# Editing a nanobody against the repressor SdpR

The target is SdpR, a transcriptional repressor from Coriobacteriales, and the sequence used here may be one domain of it. The site is mostly helical, with hydrophobic side chains lying beside a charged stretch where a helix runs into a loop.

Target sequence: MVGDGFKALSDPTRRRILELLGERDMTAGEIGEHFLQNKATLSHHLEVLREAGLVEAERRGRNVLYRLDTTVLQGLISWFLGLTETEASDEG

Starting nanobody (VHH): QLQLVESGGGLVQAGGSLRLSCTASGSGYLMGWFRQGPGKEREFVAVILVARGTPYYVDSVKGRFTISRDNAKNTLYLQMNSLKSEDTAVYYCAAALGLFSEFAYWGKGTRVTVSS

A model of the two together, with the target as the first chain:
């Protein structure tokens, strides 16, 4: 998760996608309404997030519904919050 | 300009319970509680993902603390049960306007002292 998670989170579009999914589950079409990027670029971002374990994709008929992976997200939140409060001596 | 005011701190015996409240002038994307014990750095305690009500906790308080929010009143709560002396701290309510935004809005804090 660390290496793949860092790369997945380095892109502001992918961070915004995660913020949207934090509010509710969405299809790729619903996510796309928030961006000017084309569908192929959006699909790439979603695949990067899925491969990093940050989102899950579930087929619902003809649509694919995306949602946050809550376990991974909790770990990221805890890790980032630890870094913003103190420099962790055992993680550096 | 999100303004946050904590209340509910006080002196409580170990094993006791206390409920903190945070009245907010609006909402963040994340809202949560941090604490700073004597001679220690401020640490994360609990945060809620406001839109879903999904809580996240530091491991040391899981099962003992419950974060919740009354959206209609813009009030965040921290129910603290089975309190230990290590929970002694100034507790701060805080908010962030995005998932990856720093917590930029802070209350002045409320002191919790857990005696043996």
């Amino acid at each position: 998760m660390v290496g793949d998670g860092f790369k997945a989170l380095s892109d502001p579009t992918r961070r915004r996608i995660l913020e949207l999914l934090g509010e509710r589950d969405m299809t790729a079409g619903e996510i796309g309404e928030h961006f000017l990027q084309n569908k192929a670029t959006l699909s790439h971002h979603l695949e990067v997030l899925r491969e990093a374990g940050l989102v899950e994709a579930e087929r619902r008929g003809r649509n694919v519904l995306y949602r946050l992976d809550t376990t991974v997200l909790q770990g990221l939140i805890s890790w980032f919050l630890g870094l913003t409060e103190t420099e962790a001596s055992d993680e550096g | 300009q999100l303004q946050l005011v904590e209340s509910g701190g006080g002196l409580v015996q170990a094993g006791g319970s206390l409920r903190l409240s945070c009245t907010a002038s609006g909402s963040g994307y994340l809202m949560g509680w941090f604490r700073q014990g004597p001679g220690k750095e401020r640490e994360f305690v609990a945060v809620i993902l406001v839109a879903r009500g999904t809580p996240y906790y530091v491991d040391s308080v899981k099962g003992r603390f419950t974060i919740s929010r009354d959206n209609a009143k813009n009030t965040l709560y921290l129910q603290m049960n089975s309190l230990k002396s290590e929970d002694t701290a100034v507790y701060y309510c805080a908010a962030a306007l995005g998932l990856f935004s720093e917590f930029a809005y802070w209350g002045k804090g409320t002191r919790v002292t857990v005696s043996s």

Residues are numbered sequentially along each chain, not by an antibody scheme. Every structure and binding outcome here is computed, and none is measured. Each mutant is made from the current lead, the best design so far, and compared with it. The starting nanobody is the first lead.

## 1. L99D

Binder L99, which rests against target L18, E19 and L73 and hydrogen-bonds to E19 through its backbone, becomes aspartate. Predicted binding is greatly reduced. The mutant has no reliable placement on the target, so its contacts cannot be read. A negative charge is probably costly between two leucines and beside a glutamate.

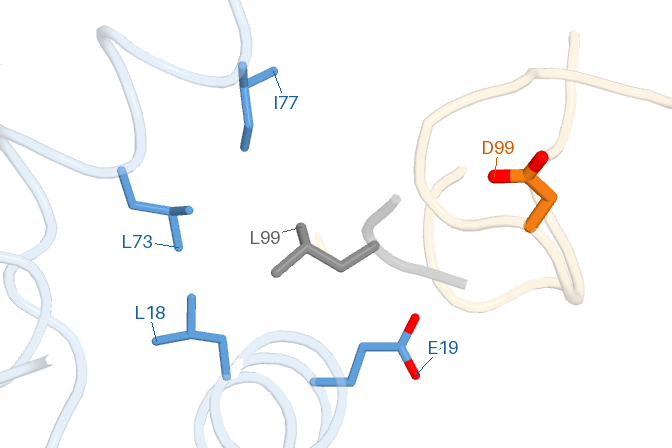
L99D laid onto the earlier design's pose, with the old side chain gray, the new one orange, and target L18, E19, L73 and I77 blue. In every panel, a dashed line is a polar contact in that particular model; the text counts only contacts that most of the models share.

## 2. L99N

Asparagine, neutral and similar in size to leucine, takes the same binder position against target L18, E19 and L73. Predicted affinity falls steeply, and again no trustworthy complex emerges. Charge alone therefore cannot explain both results. The likelier common cause is a polar group replacing a buried hydrophobic one.

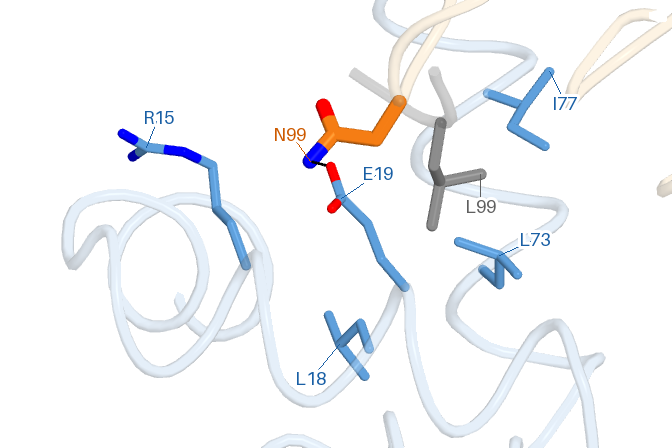
L99N with target R15, L18, E19, L73 and I77.

## 3. A51N

Binder A51, whose methyl group touches target E23, is replaced by asparagine. The result is a predicted loss. N51 still meets E23, but binder L49 loses contact with target G22. The larger side chain may keep this part of the nanobody from settling close to the helix end.

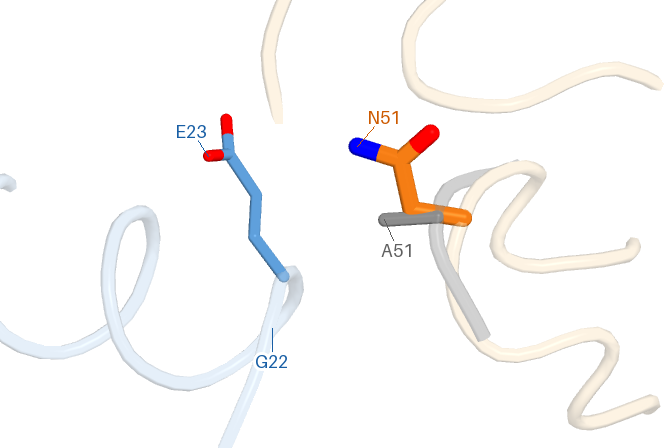
A51N beside target G22 and E23.

## 4. E102P

Binder E102, in the CDR3 loop, has no steady contact with the target and is changed to proline. Predicted binding is improved, and this mutant becomes the current lead. P102 only grazes target F80, T84 and E87, which hardly explains the gain. Proline may stiffen the loop carrying binder L99 and F100, or removing a negative charge near target E87 may help.

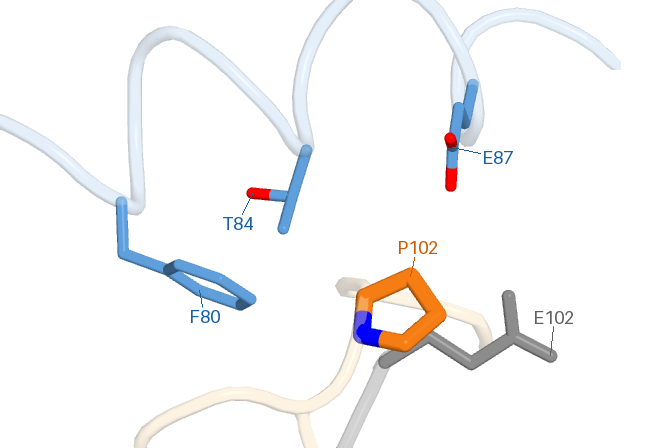
E102P near target F80, T84 and E87.

## 5. R52M

Binder R52 lies along target G22, E23 and R24, hydrogen-bonds to the backbone of L21 and G22, and forms a salt bridge with D25. With methionine in its place, predicted affinity falls.

M52 keeps the packing but loses the hydrogen bonds and salt bridge, the probable source of the cost. Elsewhere, binder Y29 shifts from target E23 to G22, binder Y56 reaches target T70, and binder L99 leaves target L73.

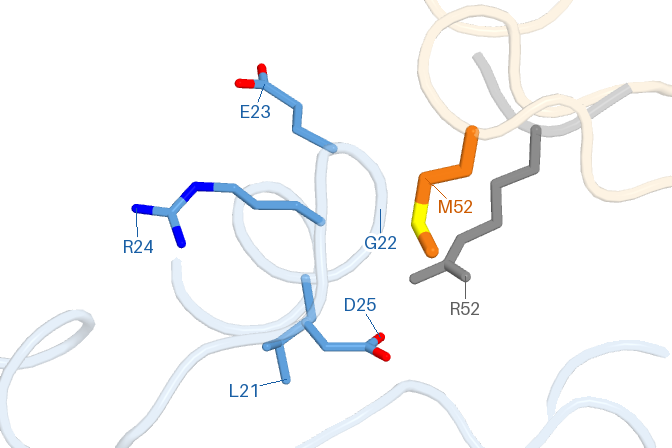
R52M with target L21, G22, E23, R24 and D25.

## 6. Y56F

This edit removes the hydroxyl from binder Y56, which sits against target L73, Q74 and I77. Predicted binding is essentially unchanged, and the current lead keeps its tyrosine. F56 still covers Q74 and I77, though not L73. The hydroxyl makes no hydrogen bond to the target in this lead and appears to contribute little.

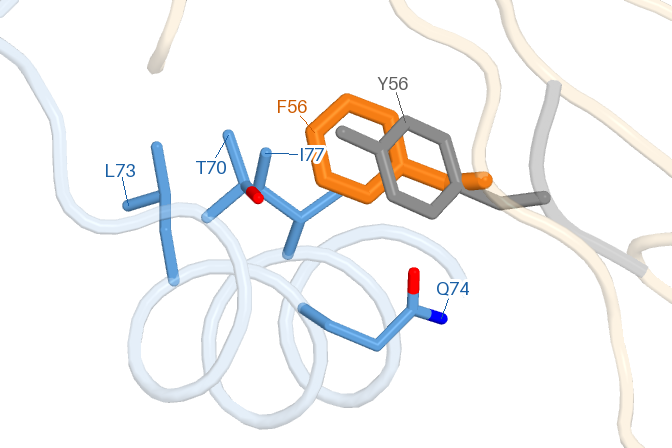
Y56F with target T70, L73, Q74 and I77.

## 7. F103M

Methionine replaces binder F103, whose ring leans on target L81. Predicted binding is reduced. M103 also touches L81, and binder V47 now joins it, so no missing contact explains the loss. A broad, rigid ring may simply cover the leucine better than a flexible chain does.

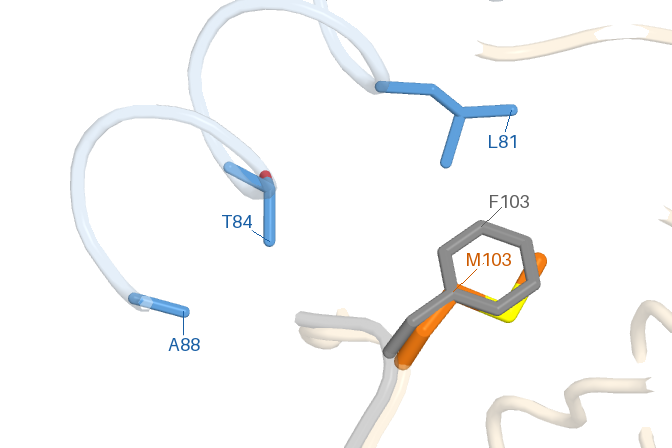
F103M near target L81, T84 and A88.

## 8. F100L

Binder F100 sits among target L9, R15, L18 and F80, and is exchanged for leucine. A large predicted loss follows, with no dependable bound arrangement. Hydrophobic character alone seems insufficient here, as the shorter, branched leucine probably cannot span the space that the ring fills.

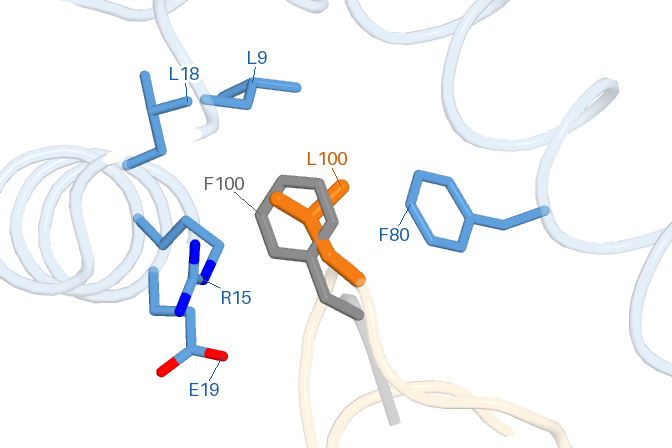
F100L among target L9, R15, L18, E19 and F80.

## 9. P55T

Binder P55, which makes no lasting contact with the target, becomes threonine. Predicted affinity rises, and the current lead is now P55T+E102P.

The backbone of T55 hydrogen-bonds to target Q74, while neighbouring binder Y56 gains both packing and a hydrogen bond with target S78. Proline restricts the main chain and lacks an amide hydrogen, so removing it plausibly lets this segment fit against the helix. The gain may owe more to the freed backbone than to threonine's side chain.

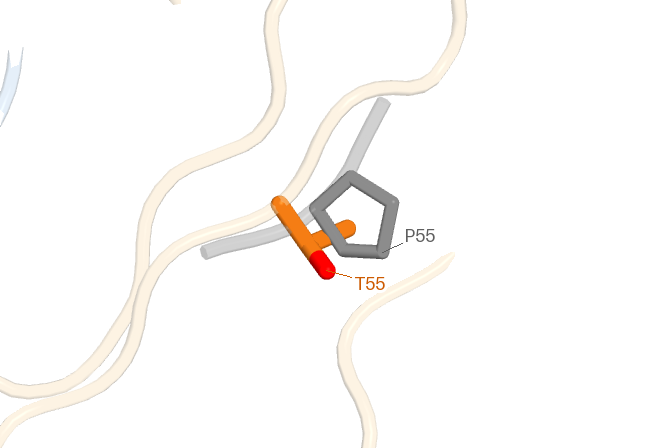
P55T, with no target residue close enough to be drawn.

## 10. V47F

Binder V47 only brushes target I77 and L81, and the edit enlarges it to phenylalanine. Predicted binding is sharply reduced.

F47 does press against both residues, and binder Y56 and P102 pick up target T70 and T84, respectively. However, binder Y29 loses target E23, binder L49 loses target L73, and binder R52 loses its hydrogen bond to the target G22 backbone. The ring may act as a wedge, gaining local contact while displacing the rest of the interface.

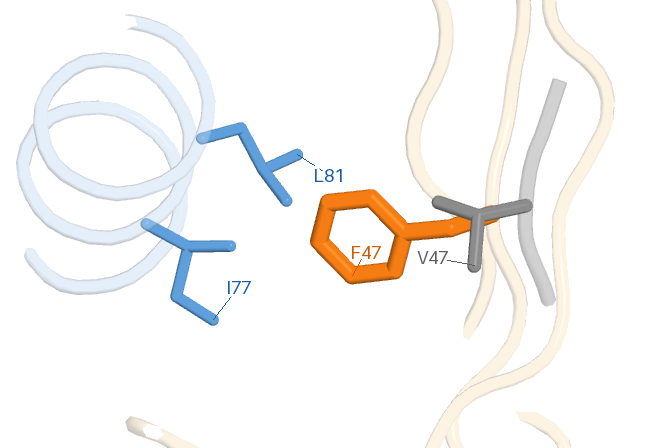
V47F beside target I77 and L81.

## 11. F100L

Leucine replaces binder F100 again, now in a lead carrying T55, where the ring still contacts target L9, R15, L18 and F80. Predicted affinity falls heavily, and the mutant cannot be placed with confidence. The added hydrogen bonds to target Q74 and S78 apparently cannot compensate for this edit.

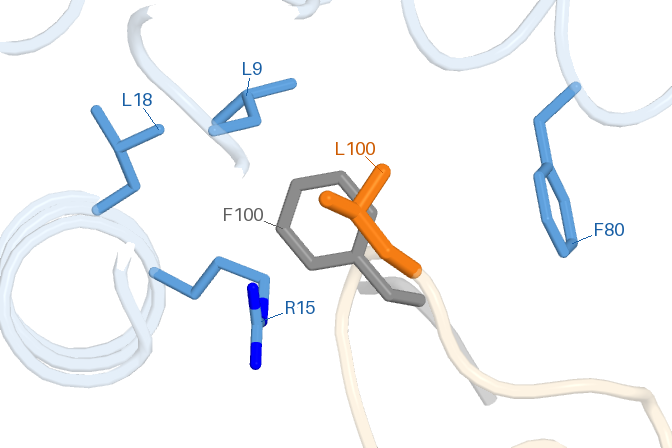
F100L with target L9, R15, L18 and F80.

## 12. Y29S

Binder Y29 lies against target E19 and E23 and hydrogen-bonds to the E19 backbone. Changing it to serine brings a large predicted loss and leaves the binding geometry uncertain. Serine retains a hydroxyl, but is probably too short to reach the same backbone or to cover the two glutamates.

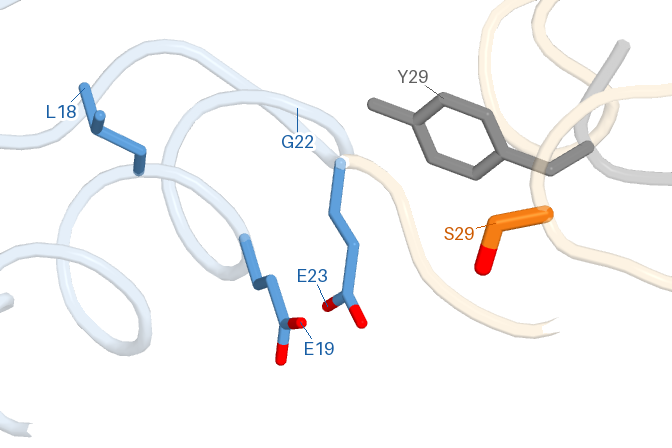
Y29S near target L18, E19, G22 and E23.

## 13. F100M

Binder F100, surrounded by target L9, R15, L18 and F80, now becomes methionine. Predicted binding is reduced, though less severely than with leucine. M100 holds on to R15, L18 and F80 but misses L9. Its longer, flexible chain may mimic the ring better than leucine does while still leaving part of the pocket empty.

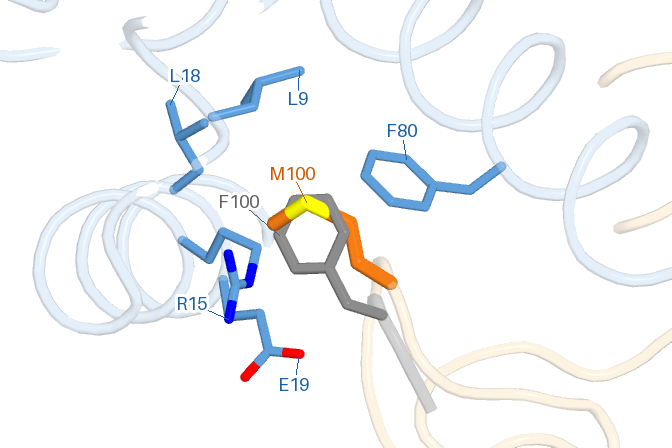
M100 from the F100M edit, with target L9, R15, L18, E19 and F80.

## 14. R52G

Glycine replaces binder R52, which contacts target L21 through R24 and pairs with target D25. Predicted affinity falls a long way. G52 scarcely reaches target G22 and E23, and a new contact between binder L99 and target L76 does not make up for it. Since methionine keeps the packing and costs less, both arginine's long stem and its charged tip probably contribute.

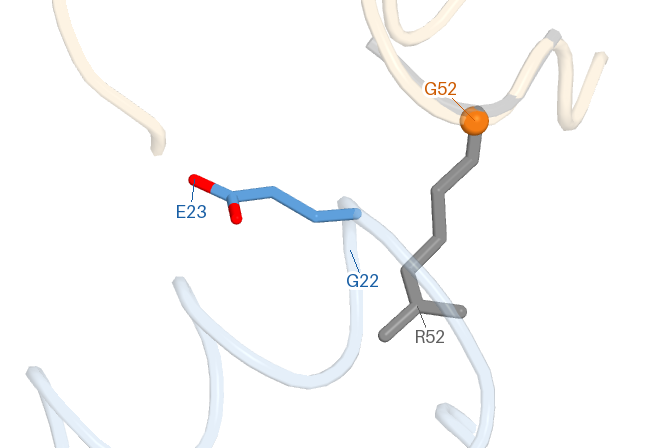
R52G near target G22 and E23, with the old binder laid onto the new pose.

## 15. Y56F

Phenylalanine is tried again at binder Y56, which in the current lead touches target I77, S78 and L81 and hydrogen-bonds to S78. This time the edit gives a predicted loss.

F56 lies against target L73, Q74 and I77, and the S78 bond is gone. Binder T55 also loses its bond to target Q74, and binder L49 and F100 lose target L73 and F80, respectively, although binder F34 gains target L81. In this background, the hydroxyl may hold the bulky ring in a position that suits its neighbours. An edit that is neutral in one lead need not be neutral in the next.

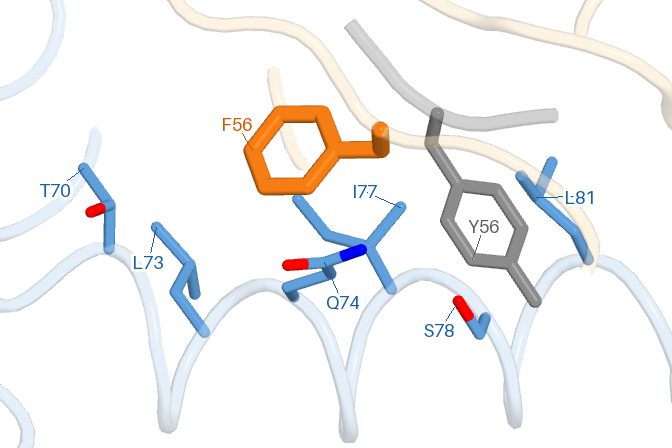
Y56F with target L73, Q74, I77, S78 and L81.

## 16. Y56L

Binder Y56, with the same contacts to target I77, S78 and L81, is changed to leucine. Predicted binding is improved, making P55T+Y56L+E102P the current lead.

L56 nestles against target Q74, I77 and S78, and the bond from binder T55 to Q74 survives. The S78 hydrogen bond is thus dispensable in the prediction. A compact, branched side chain probably fits this helix surface without the disturbance that accompanies phenylalanine.

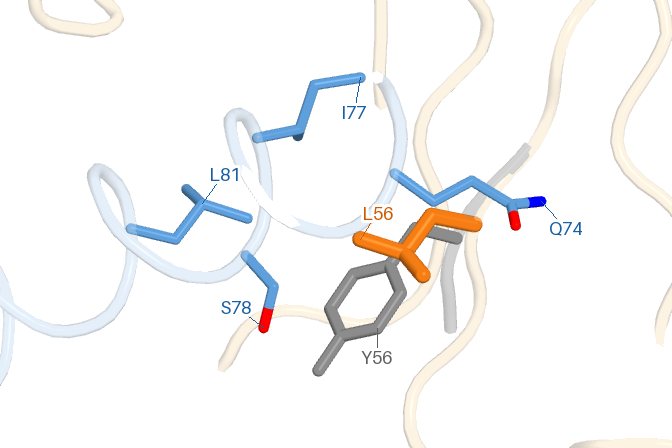
Y56L with target Q74, I77, S78 and L81.

## 17. L99R

Arginine is placed at binder L99, which contacts target L18, L73 and the acidic E19. The predicted loss is large, and no credible bound pose is found. Although arginine could in principle pair with E19, this position seems to need a nonpolar side chain, given that negative, neutral polar and positive replacements all fare badly.

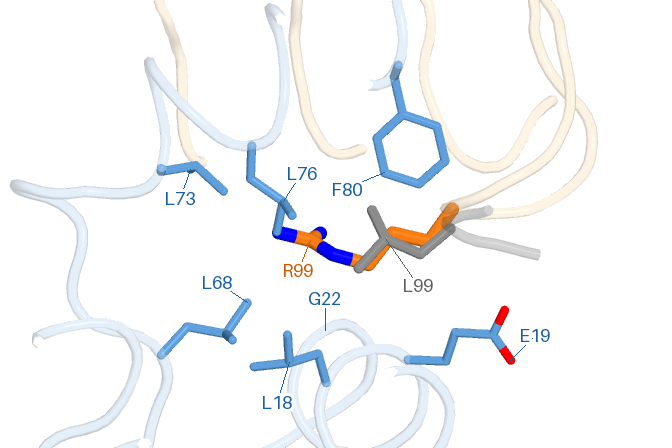
L99R among target L18, E19, G22, L68, L73, L76 and F80.

## 18. S101R

Binder S101, in only glancing contact with target F80, becomes arginine. Predicted affinity stays about level, and the edit is not carried forward. R101 is just as loosely associated with F80. This side chain probably faces mostly solvent, where extra size and charge matter little.

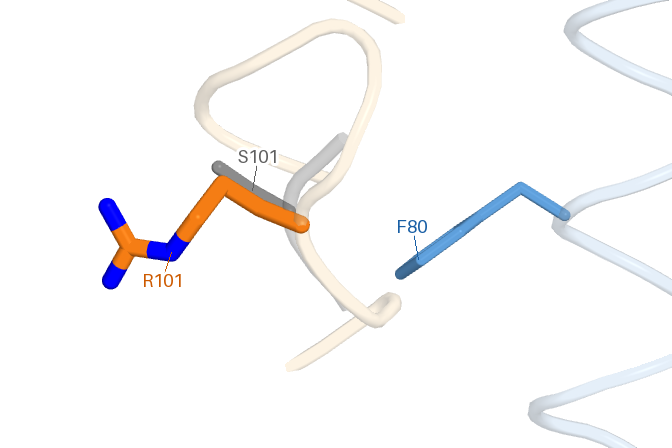
S101R near target F80.

## The best design and what the target wants

The best design is P55T+Y56L+E102P, with predicted binding greatly improved over the starting nanobody and a confidently modelled interface.

Final sequence: QLQLVESGGGLVQAGGSLRLSCTASGSGYLMGWFRQGPGKEREFVAVILVARGTTLYVDSVKGRFTISRDNAKNTLYLQMNSLKSEDTAVYYCAAALGLFSPFAYWGKGTRVTVSS

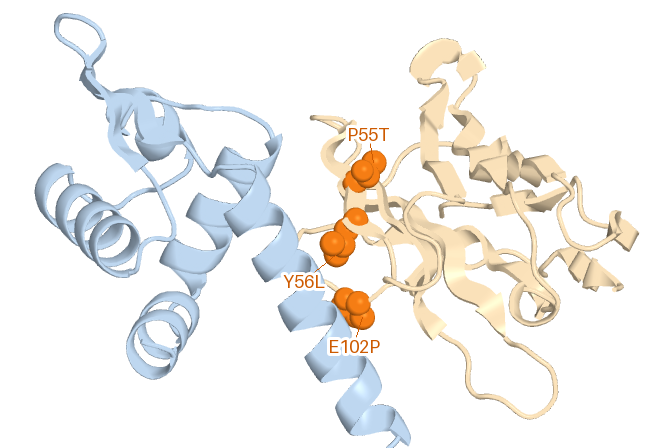
The final complex, with the target pale blue, the binder pale orange, and the side chains changed by P55T+Y56L+E102P as orange spheres.

The predictions favor a pair of hydrophobic anchors in CDR3. Binder L99 sits against target L18, E19 and L73, and binder F100 fills the space among target L9, R15, L18, L76 and F80. Position 99 appears to need a nonpolar side chain, and position 100 prefers the phenylalanine ring to either methionine or leucine. Nearby, binder F34, F44 and F103 surround target L81, with the ring again preferred to methionine at 103.

At the site's polar edge, the predictions favor long side chains that both pack and hydrogen-bond. Binder Y29 reaches the target E19 backbone, while binder R52 bonds to the target L21 and G22 backbone and pairs with D25.

Along the target helix from Q74 to S78, they favor threonine over proline at binder position 55, where the backbone can then bond to Q74, together with leucine at 56. Proline is favored at binder 102 despite little direct contact, and 101 tolerates arginine without predicted benefit.

The changes to avoid in the binder are polar or charged residues at 99, loss of the ring at 29, 100 or 103, and removal of the arginine at 52. Extra bulk at 47 or 51 also lowers predicted binding in the edits tried, probably because it costs contacts elsewhere.